Designing a nanobody against a LuxR-type helix-turn-helix domain

A glutamate on the target's last helix meets two of the starting nanobody's loops at once, with aromatic rings against it and backbone hydrogen bonds to it. The target is an HTH LuxR-type domain-containing protein from Actinomycetes. Every structure and every effect on binding described here is computed, not measured.

Target sequence: MQGSSARLTEQELNVARLAREGLTNRDIGARLFISARTAEYHLRKVFTKLGIRGRAELKTALAELDSEAR

Starting nanobody: QVQLVESGGGLVQAGGSLRLSCAASGFTGPIYRMRWYRQAPGKEREWVAAIFVGSGDTYYADSVKGRFTISRDNAKNTVYLQMNSLKPEDTAVYYCNVLSISSEGWVHNYWGQGTQVTVSA

In silico complex, binder last:
Amino acid sequence: MQGSSARLTEQELNVARLAREGLTNRDIGARLFISARTAEYHLRKVFTKLGIRGRAELKTALAELDSEAR
Amino acid sequence: QVQLVESGGGLVQAGGSLRLSCAASGFTGPIYRMRWYRQAPGKEREWVAAIFVGSGDTYYADSVKGRFTISRDNAKNTVYLQMNSLKPEDTAVYYCNVLSISSEGWVHNYWGQGTQVTVSA
């Protein structure tokens, strides 16, 4: 039972929410005053921490995280 | 004590079927996602399939789509992998993986010990 634990940082959550809304990495970067590359980096961390493979699963993952974490 | 108990592995001829089970117990927080991975000799561990516990949404690696089905027993924390039309390249140790959520938004990741699947030509 080797486990690991992770939590989204505030910036990761901000990036994830915008990605859920359909913004590209470029649009996310413009909104948050970071580069598209930095937005991509944050999203990769989000995907790893939430155990998902990409944007297609993000809406469901965030909804389940919110319903359990409150 | 978190426990993941995998079962259902074995030896099967190509074209055959096996059903793997993973029973999860001892979790204090809700399980949010259950996944199957596999590792063939000399290769890196690869993702096979996943299911979200809440929504029931399922996802598959391209190599297994149409042949493998992930499902869950609603009454208990048990996930299944139905493997049909098995090929020799499906030979691997199959690992159960469980993600749970704590009240502060932490995601906890747990692995089983694996069950061997061998598909003979």

Numbering runs sequentially along each chain, without an antibody scheme. Changes are always in the binder, and each variant is built on and compared with the incumbent, the best design so far.

Problem: The variant combines Y32L and S103Y. In CDR1, Y32 lies against target L50, A61 and E64 and hydrogen-bonds to the L50 backbone. In CDR3, S103 only grazes the target. What is the predicted effect on binding?

Solution: Strongly negative. No reliable pose emerges, so there are no new contacts to read. Leucine may cover the patch less well than a ring, but either change could be responsible.

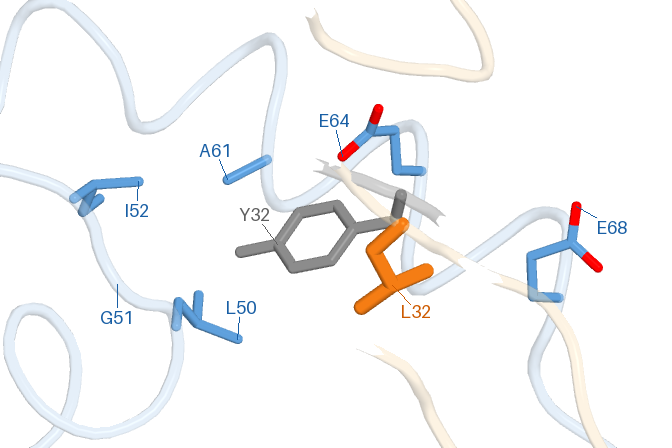
Y32L near target L50, A61 and E64, with the old side chain gray, the new one orange and target residues blue. Throughout, dashed lines are the polar contacts of just the one model drawn; the description keeps to bonds found in a majority of the models.

Problem: Y32W alters the same ring, alongside S55V and Y59L in CDR2. The S55 backbone hydrogen-bonds to target E64, and Y59 rests on target E57. With only these differences, would predicted binding stay the same?

Solution: No, it would drop sharply. Again the model cannot place the binder with confidence. Tryptophan may be too bulky, though its effect is not isolated.

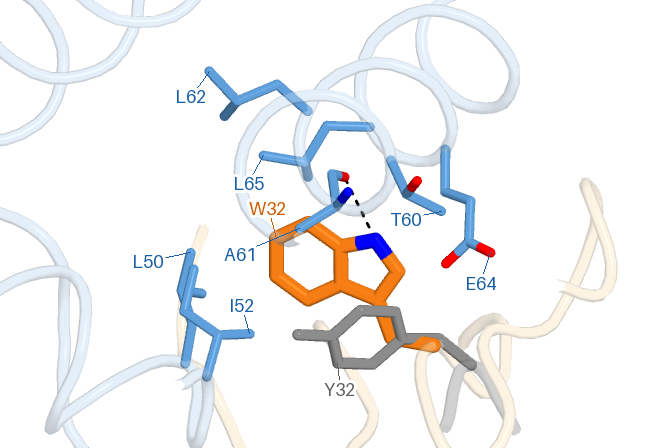
Y32W among target L50, I52, A61, E64 and L65.

Problem: S103R, G105L and W106I all fall in CDR3. S103 and G105 hardly reach the target, while W106 lies along target S5, A6 and R7. Is predicted binding preserved, improved or reduced?

Solution: Improved, and all three changes carry forward. L105 forms a backbone hydrogen bond with target L8 and packs against L13 and L65. I106 keeps only the target R7 contact, and R103 finds no lasting partner. Filling a hydrophobic patch that glycine left open is the likeliest gain.

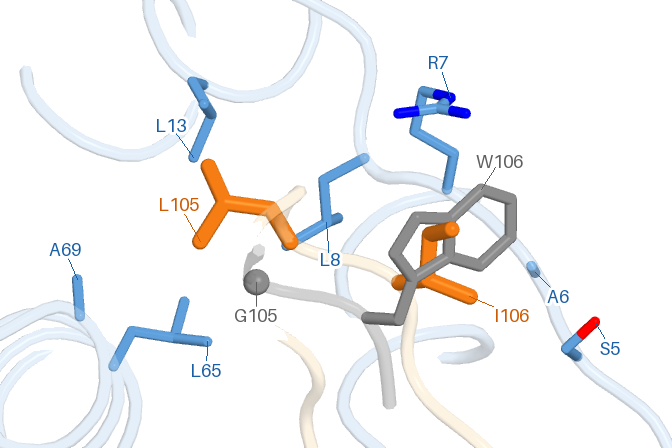
G105L and W106I beside target R7, L8, L13 and L65.

Problem: Y32F removes the hydroxyl that bonds to the target L50 backbone, and L105Y replaces the leucine resting on target L13 and L65. Is this variant predicted to be at least as good as the incumbent?

Solution: Yes, it surpasses it and becomes the incumbent. F32 gives up the hydrogen bond but adds target L65 to its packing. Y105 keeps the leucine's contacts, reaches target A69, and hydrogen-bonds to R17 and D66. Tyrosine plausibly suits a hydrophobic patch with a charged rim, although the two changes share the credit.

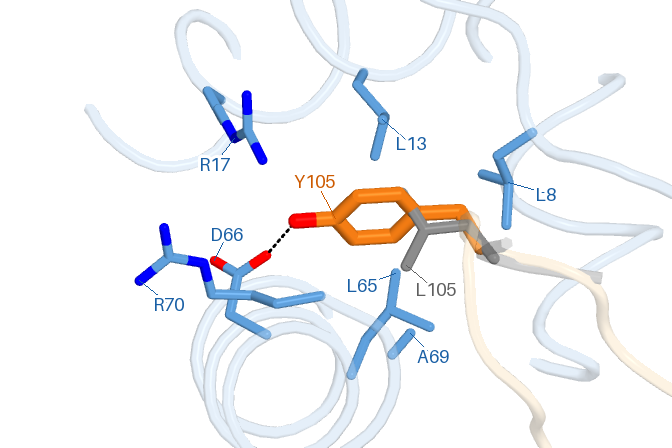
L105Y with target L13, R17, L65, D66 and A69.

Problem: The changes are V53K, Y59F and Y105N. V53 brushes target E64, Y59 rests on E57, and Y105 spans the target's leucine patch and its rim. Do they raise, lower or preserve predicted binding?

Solution: They lower it. F59 still covers target E57 and K53 makes no stable contact. N105 retains only the backbone bond to target L8, so the lost tyrosine packing and hydrogen bonds probably explain the decline.

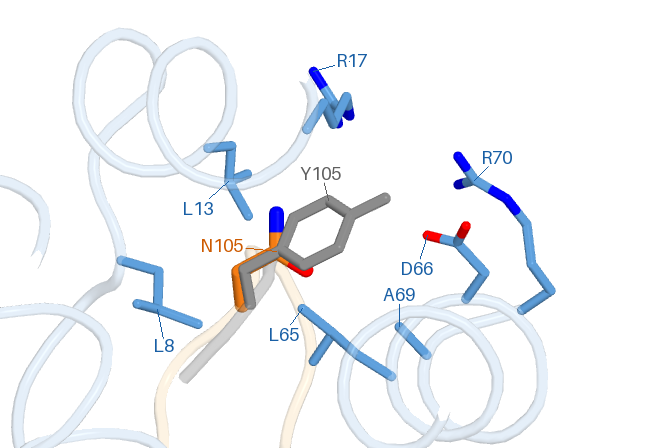
Y105N with target L8, L13, R17, L65 and D66.

Problem: Consider E104S, Y105L and H108Y. E104 forms a salt bridge with target R7 and backbone bonds with R7 and A69. Y105 bonds to target R17 and D66, and H108 to S5. What is the expected effect on binding?

Solution: Strongly negative. S104 keeps only its backbone bond to target R7, L105 cannot bond to the rim, and Y108 merely leans on target S5. The combined loss of polar contacts probably loosens CDR3.

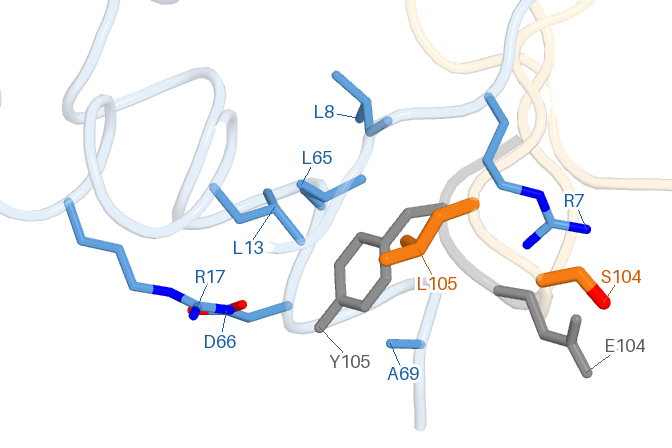
Y105L and E104S near target R7, R17, L65 and D66.

Problem: This variant has F32D, F52V and R103L. F32 covers target L50, A61, E64 and L65, while F52 in CDR2 covers I52, E57, T60, A61 and E64. R103 scarcely makes contact. Would modelled binding stay the same?

Solution: No, it would fall steeply, with no dependable pose. Two central rings disappear, and aspartate brings negative charge toward a hydrophobic patch and target E64. Either could be costly.

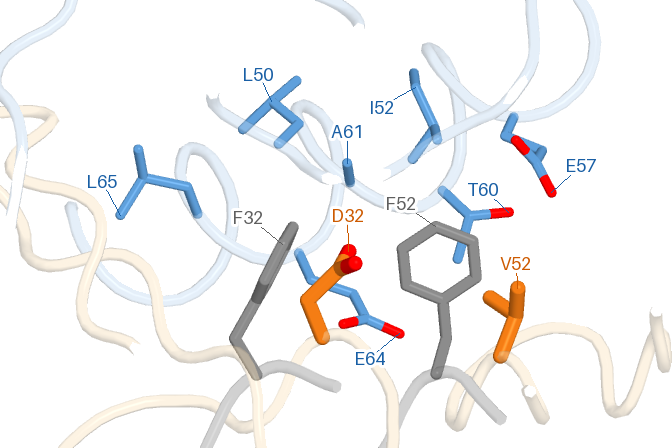
F52V and F32D facing target L50, E57, A61 and E64.

Problem: F32W enlarges the ring on target L50 and L65, Y59K replaces the ring on E57, and H108N alters the partner of target S5. Is predicted binding preserved, improved or reduced?

Solution: Greatly reduced. N108 keeps the hydrogen bond, but W32 loses target L65 and K59 hardly meets E57. Binder F52 also loses target E57, and S55 loses a bond to E64. The larger ring or the lysine may unsettle CDR2.

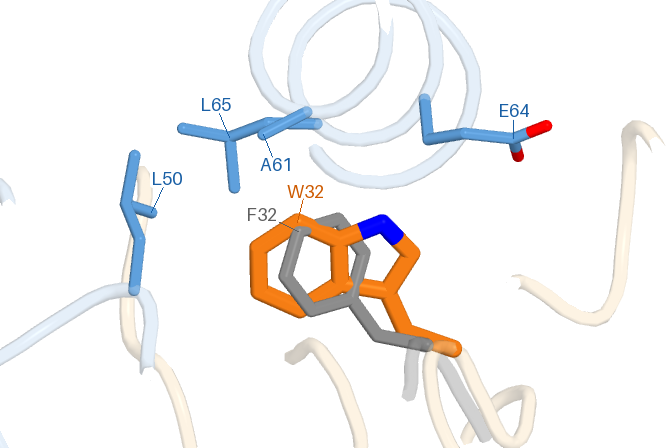
F32W against target L50, A61, E64 and L65.

Problem: F52M replaces the ring spanning target I52 to E64, and N109F changes a CDR3 residue whose backbone pairs with target S4. Is the variant expected to match or beat the incumbent?

Solution: No, it falls far short. F109 keeps the pairing and adds contact with target K49, but M52 loses I52 and E57. Hydrogen bonds from binder S55 and H108 also vanish. A flexible chain may be a poor substitute for the flat ring.

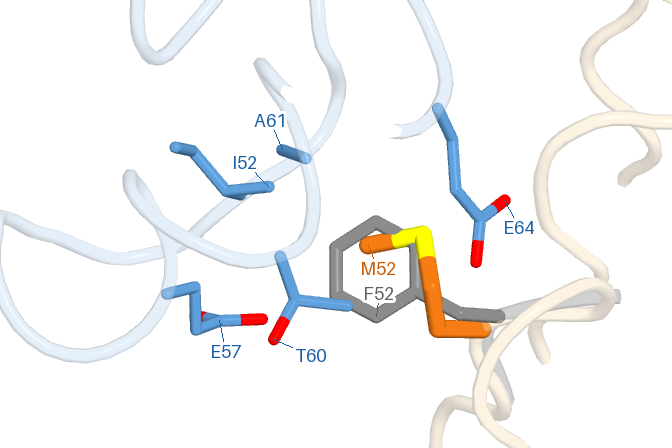
F52M with target I52, E57, T60, A61 and E64.

Problem: R33I, E104G and Y105L come together. R33 in CDR1 bonds to the target G51 backbone and forms a salt bridge with E57. E104 pairs with target R7, and Y105 with R17 and D66. Do they raise, lower or preserve predicted binding?

Solution: They lower it greatly. I33 and G104 make only glancing contact, and L105 keeps leucine packing without the rim bonds. Two salt bridges go as well, so blame cannot rest on one change.

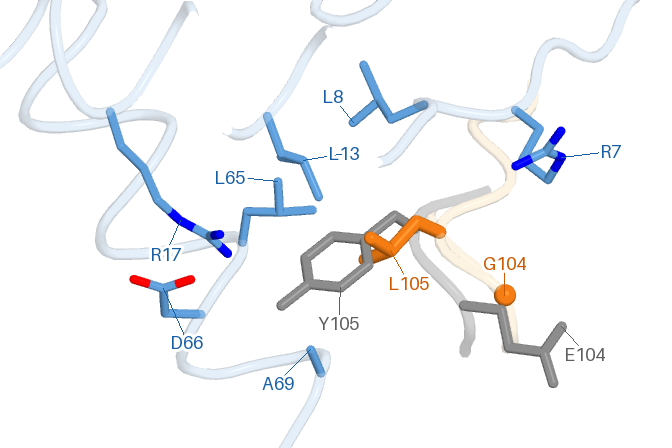
Y105L and E104G near target R7, L13, R17 and D66.

Problem: Take S55T and I101N. S55 hydrogen-bonds to target E64 through both backbone and side chain, and I101 in CDR3 packs on target L65 and E68. What is the predicted effect?

Solution: Negative. T55 trades its bonds for contact with target T60. N101 keeps its neighbours and gains a bond to the target E64 backbone. That apparently does not repay the lost serine bonds or the cost of putting a polar group against leucine.

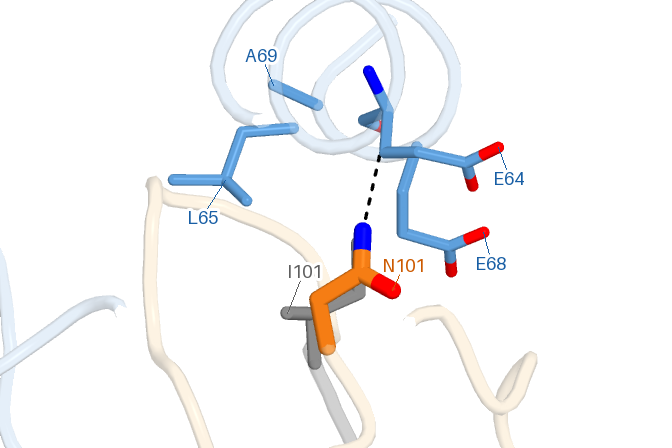
I101N beside target E64, L65, E68 and A69.

Problem: F32Y restores a hydroxyl to the ring on target L50 and L65. R35E changes a CDR1 residue bonded to the target G51 backbone, and D57G removes a CDR2 side chain bonded to target T60. Would computed binding stay the same?

Solution: No, it would decrease. Y32 regains its bond to target L50 but loses L65, while the G51 and T60 bonds from positions 35 and 57 disappear. Binder R33 also sits close to the like-charged target R53. Any of these may contribute.

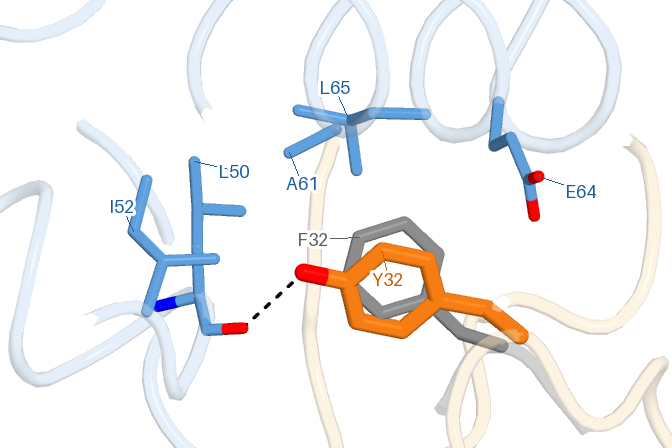
F32Y among target L50, I52, A61, E64 and L65.

Problem: The changes are Y105L, I106T and H108Y. Y105 bonds to target R17 and D66, I106 rests on R7, and H108 bonds to S5. Is predicted binding preserved, improved or reduced?

Solution: Much reduced. L105 and Y108 pack without those side-chain bonds, and T106 barely reaches the target. Each variant that reverts Y105 to leucine fares badly, which suggests the tyrosine matters, though other changes always accompany it.

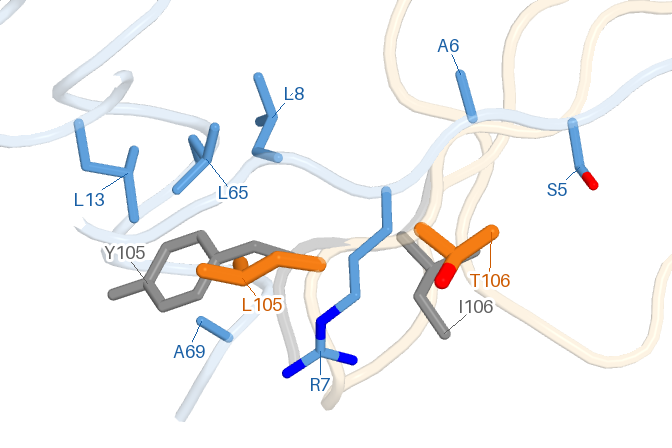
Y105L and I106T with target S5, R7, L13 and L65.

Problem: This variant carries R35S, G54K and E104G. R35 bonds to the target G51 backbone, the G54 backbone bonds to target E64, and E104 holds the salt bridge to target R7. Is it predicted to be at least as good as the incumbent?

Solution: Yes, it does better, and all three changes are kept. S35 loses contact, and G104 retains only a backbone bond to target A69. K54 keeps its backbone bond, packs along target E64 and hydrogen-bonds to S67. Lysine plausibly suits this acidic helix, and the two surrendered side-chain interactions appear dispensable in this combination.

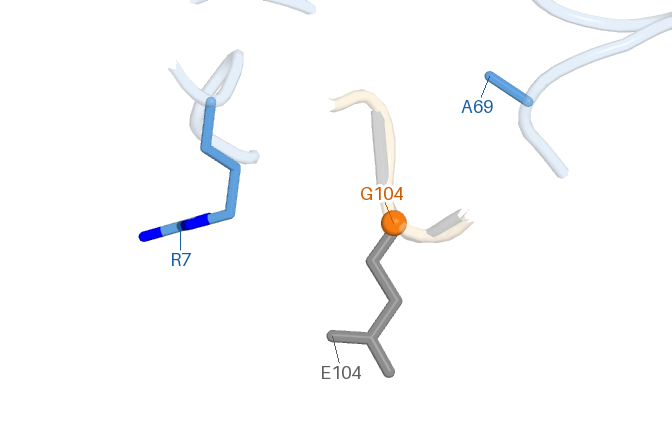
E104G between target R7 and A69.

Problem: F52D replaces the ring on target E57, T60, A61 and E64, and N109D changes the residue paired with target S4. Do they raise, lower or preserve predicted binding?

Solution: They lower it sharply. D109 keeps its backbone bond, but D52 loses the packing and sits near target E64. Lost coverage and repulsion between like charges are the likely causes.

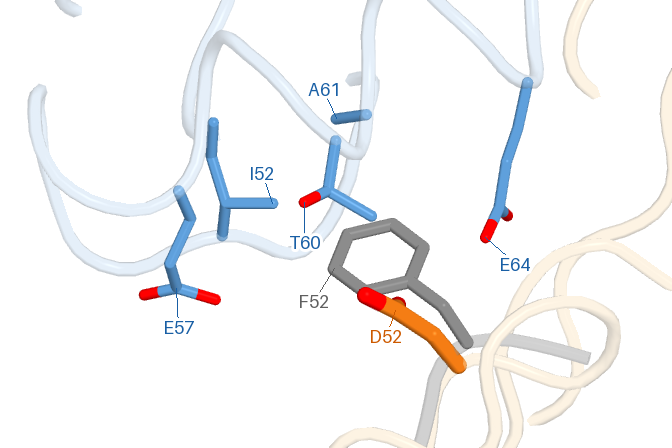
F52D facing target E57, T60, A61 and E64.

Problem: D57E lengthens the binder residue bonded to target T60, and Y59W enlarges the ring on target E57. What is the expected effect on binding?

Solution: Neutral, so the incumbent stays. Binder E57 keeps the T60 contacts, and W59 adds target A56. This edge of the site seems to accept larger side chains without rewarding them.

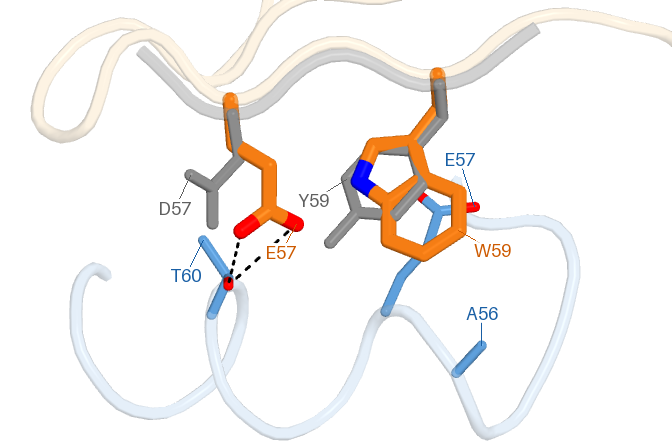
Y59W and D57E near target A56, E57 and T60.

The best design overall carries Y32F, R35S, G54K, S103R, E104G, G105Y and W106I. It is predicted to bind far better than the start, with a confidently modelled interface.

Final sequence: QVQLVESGGGLVQAGGSLRLSCAASGFTGPIFRMSWYRQAPGKEREWVAAIFVKSGDTYYADSVKGRFTISRDNAKNTVYLQMNSLKPEDTAVYYCNVLSISRGYIVHNYWGQGTQVTVSA

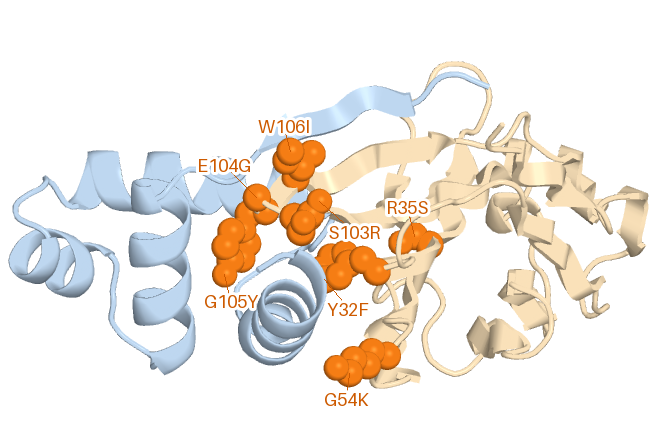
The final complex, with the target pale blue, the binder pale orange and side chains that differ from the start as orange spheres.

For this target, the predictions favor phenylalanines at binder positions 32 and 52, covering target L50 and the helix face from E57 to L65. At 105 they favor tyrosine, whose ring covers target L13 and L65 while it hydrogen-bonds to R17 and D66. Around these, they favor binder R33 paired with target E57, K54 and S55 engaging target E64, and hydrophobic I101 against target L65. CDR3 also pairs its backbone with target S4, A6 and L8, while binder H108 bonds to target S5.

Position 59 appears to accept more than one aromatic ring, and the long charged side chains at 35 and 104 can go. The predictions argue against acidic or non-aromatic residues at 32 and 52, tryptophan at 32, and smaller residues at 105. Because changes always come in groups, each single-position preference remains an inference.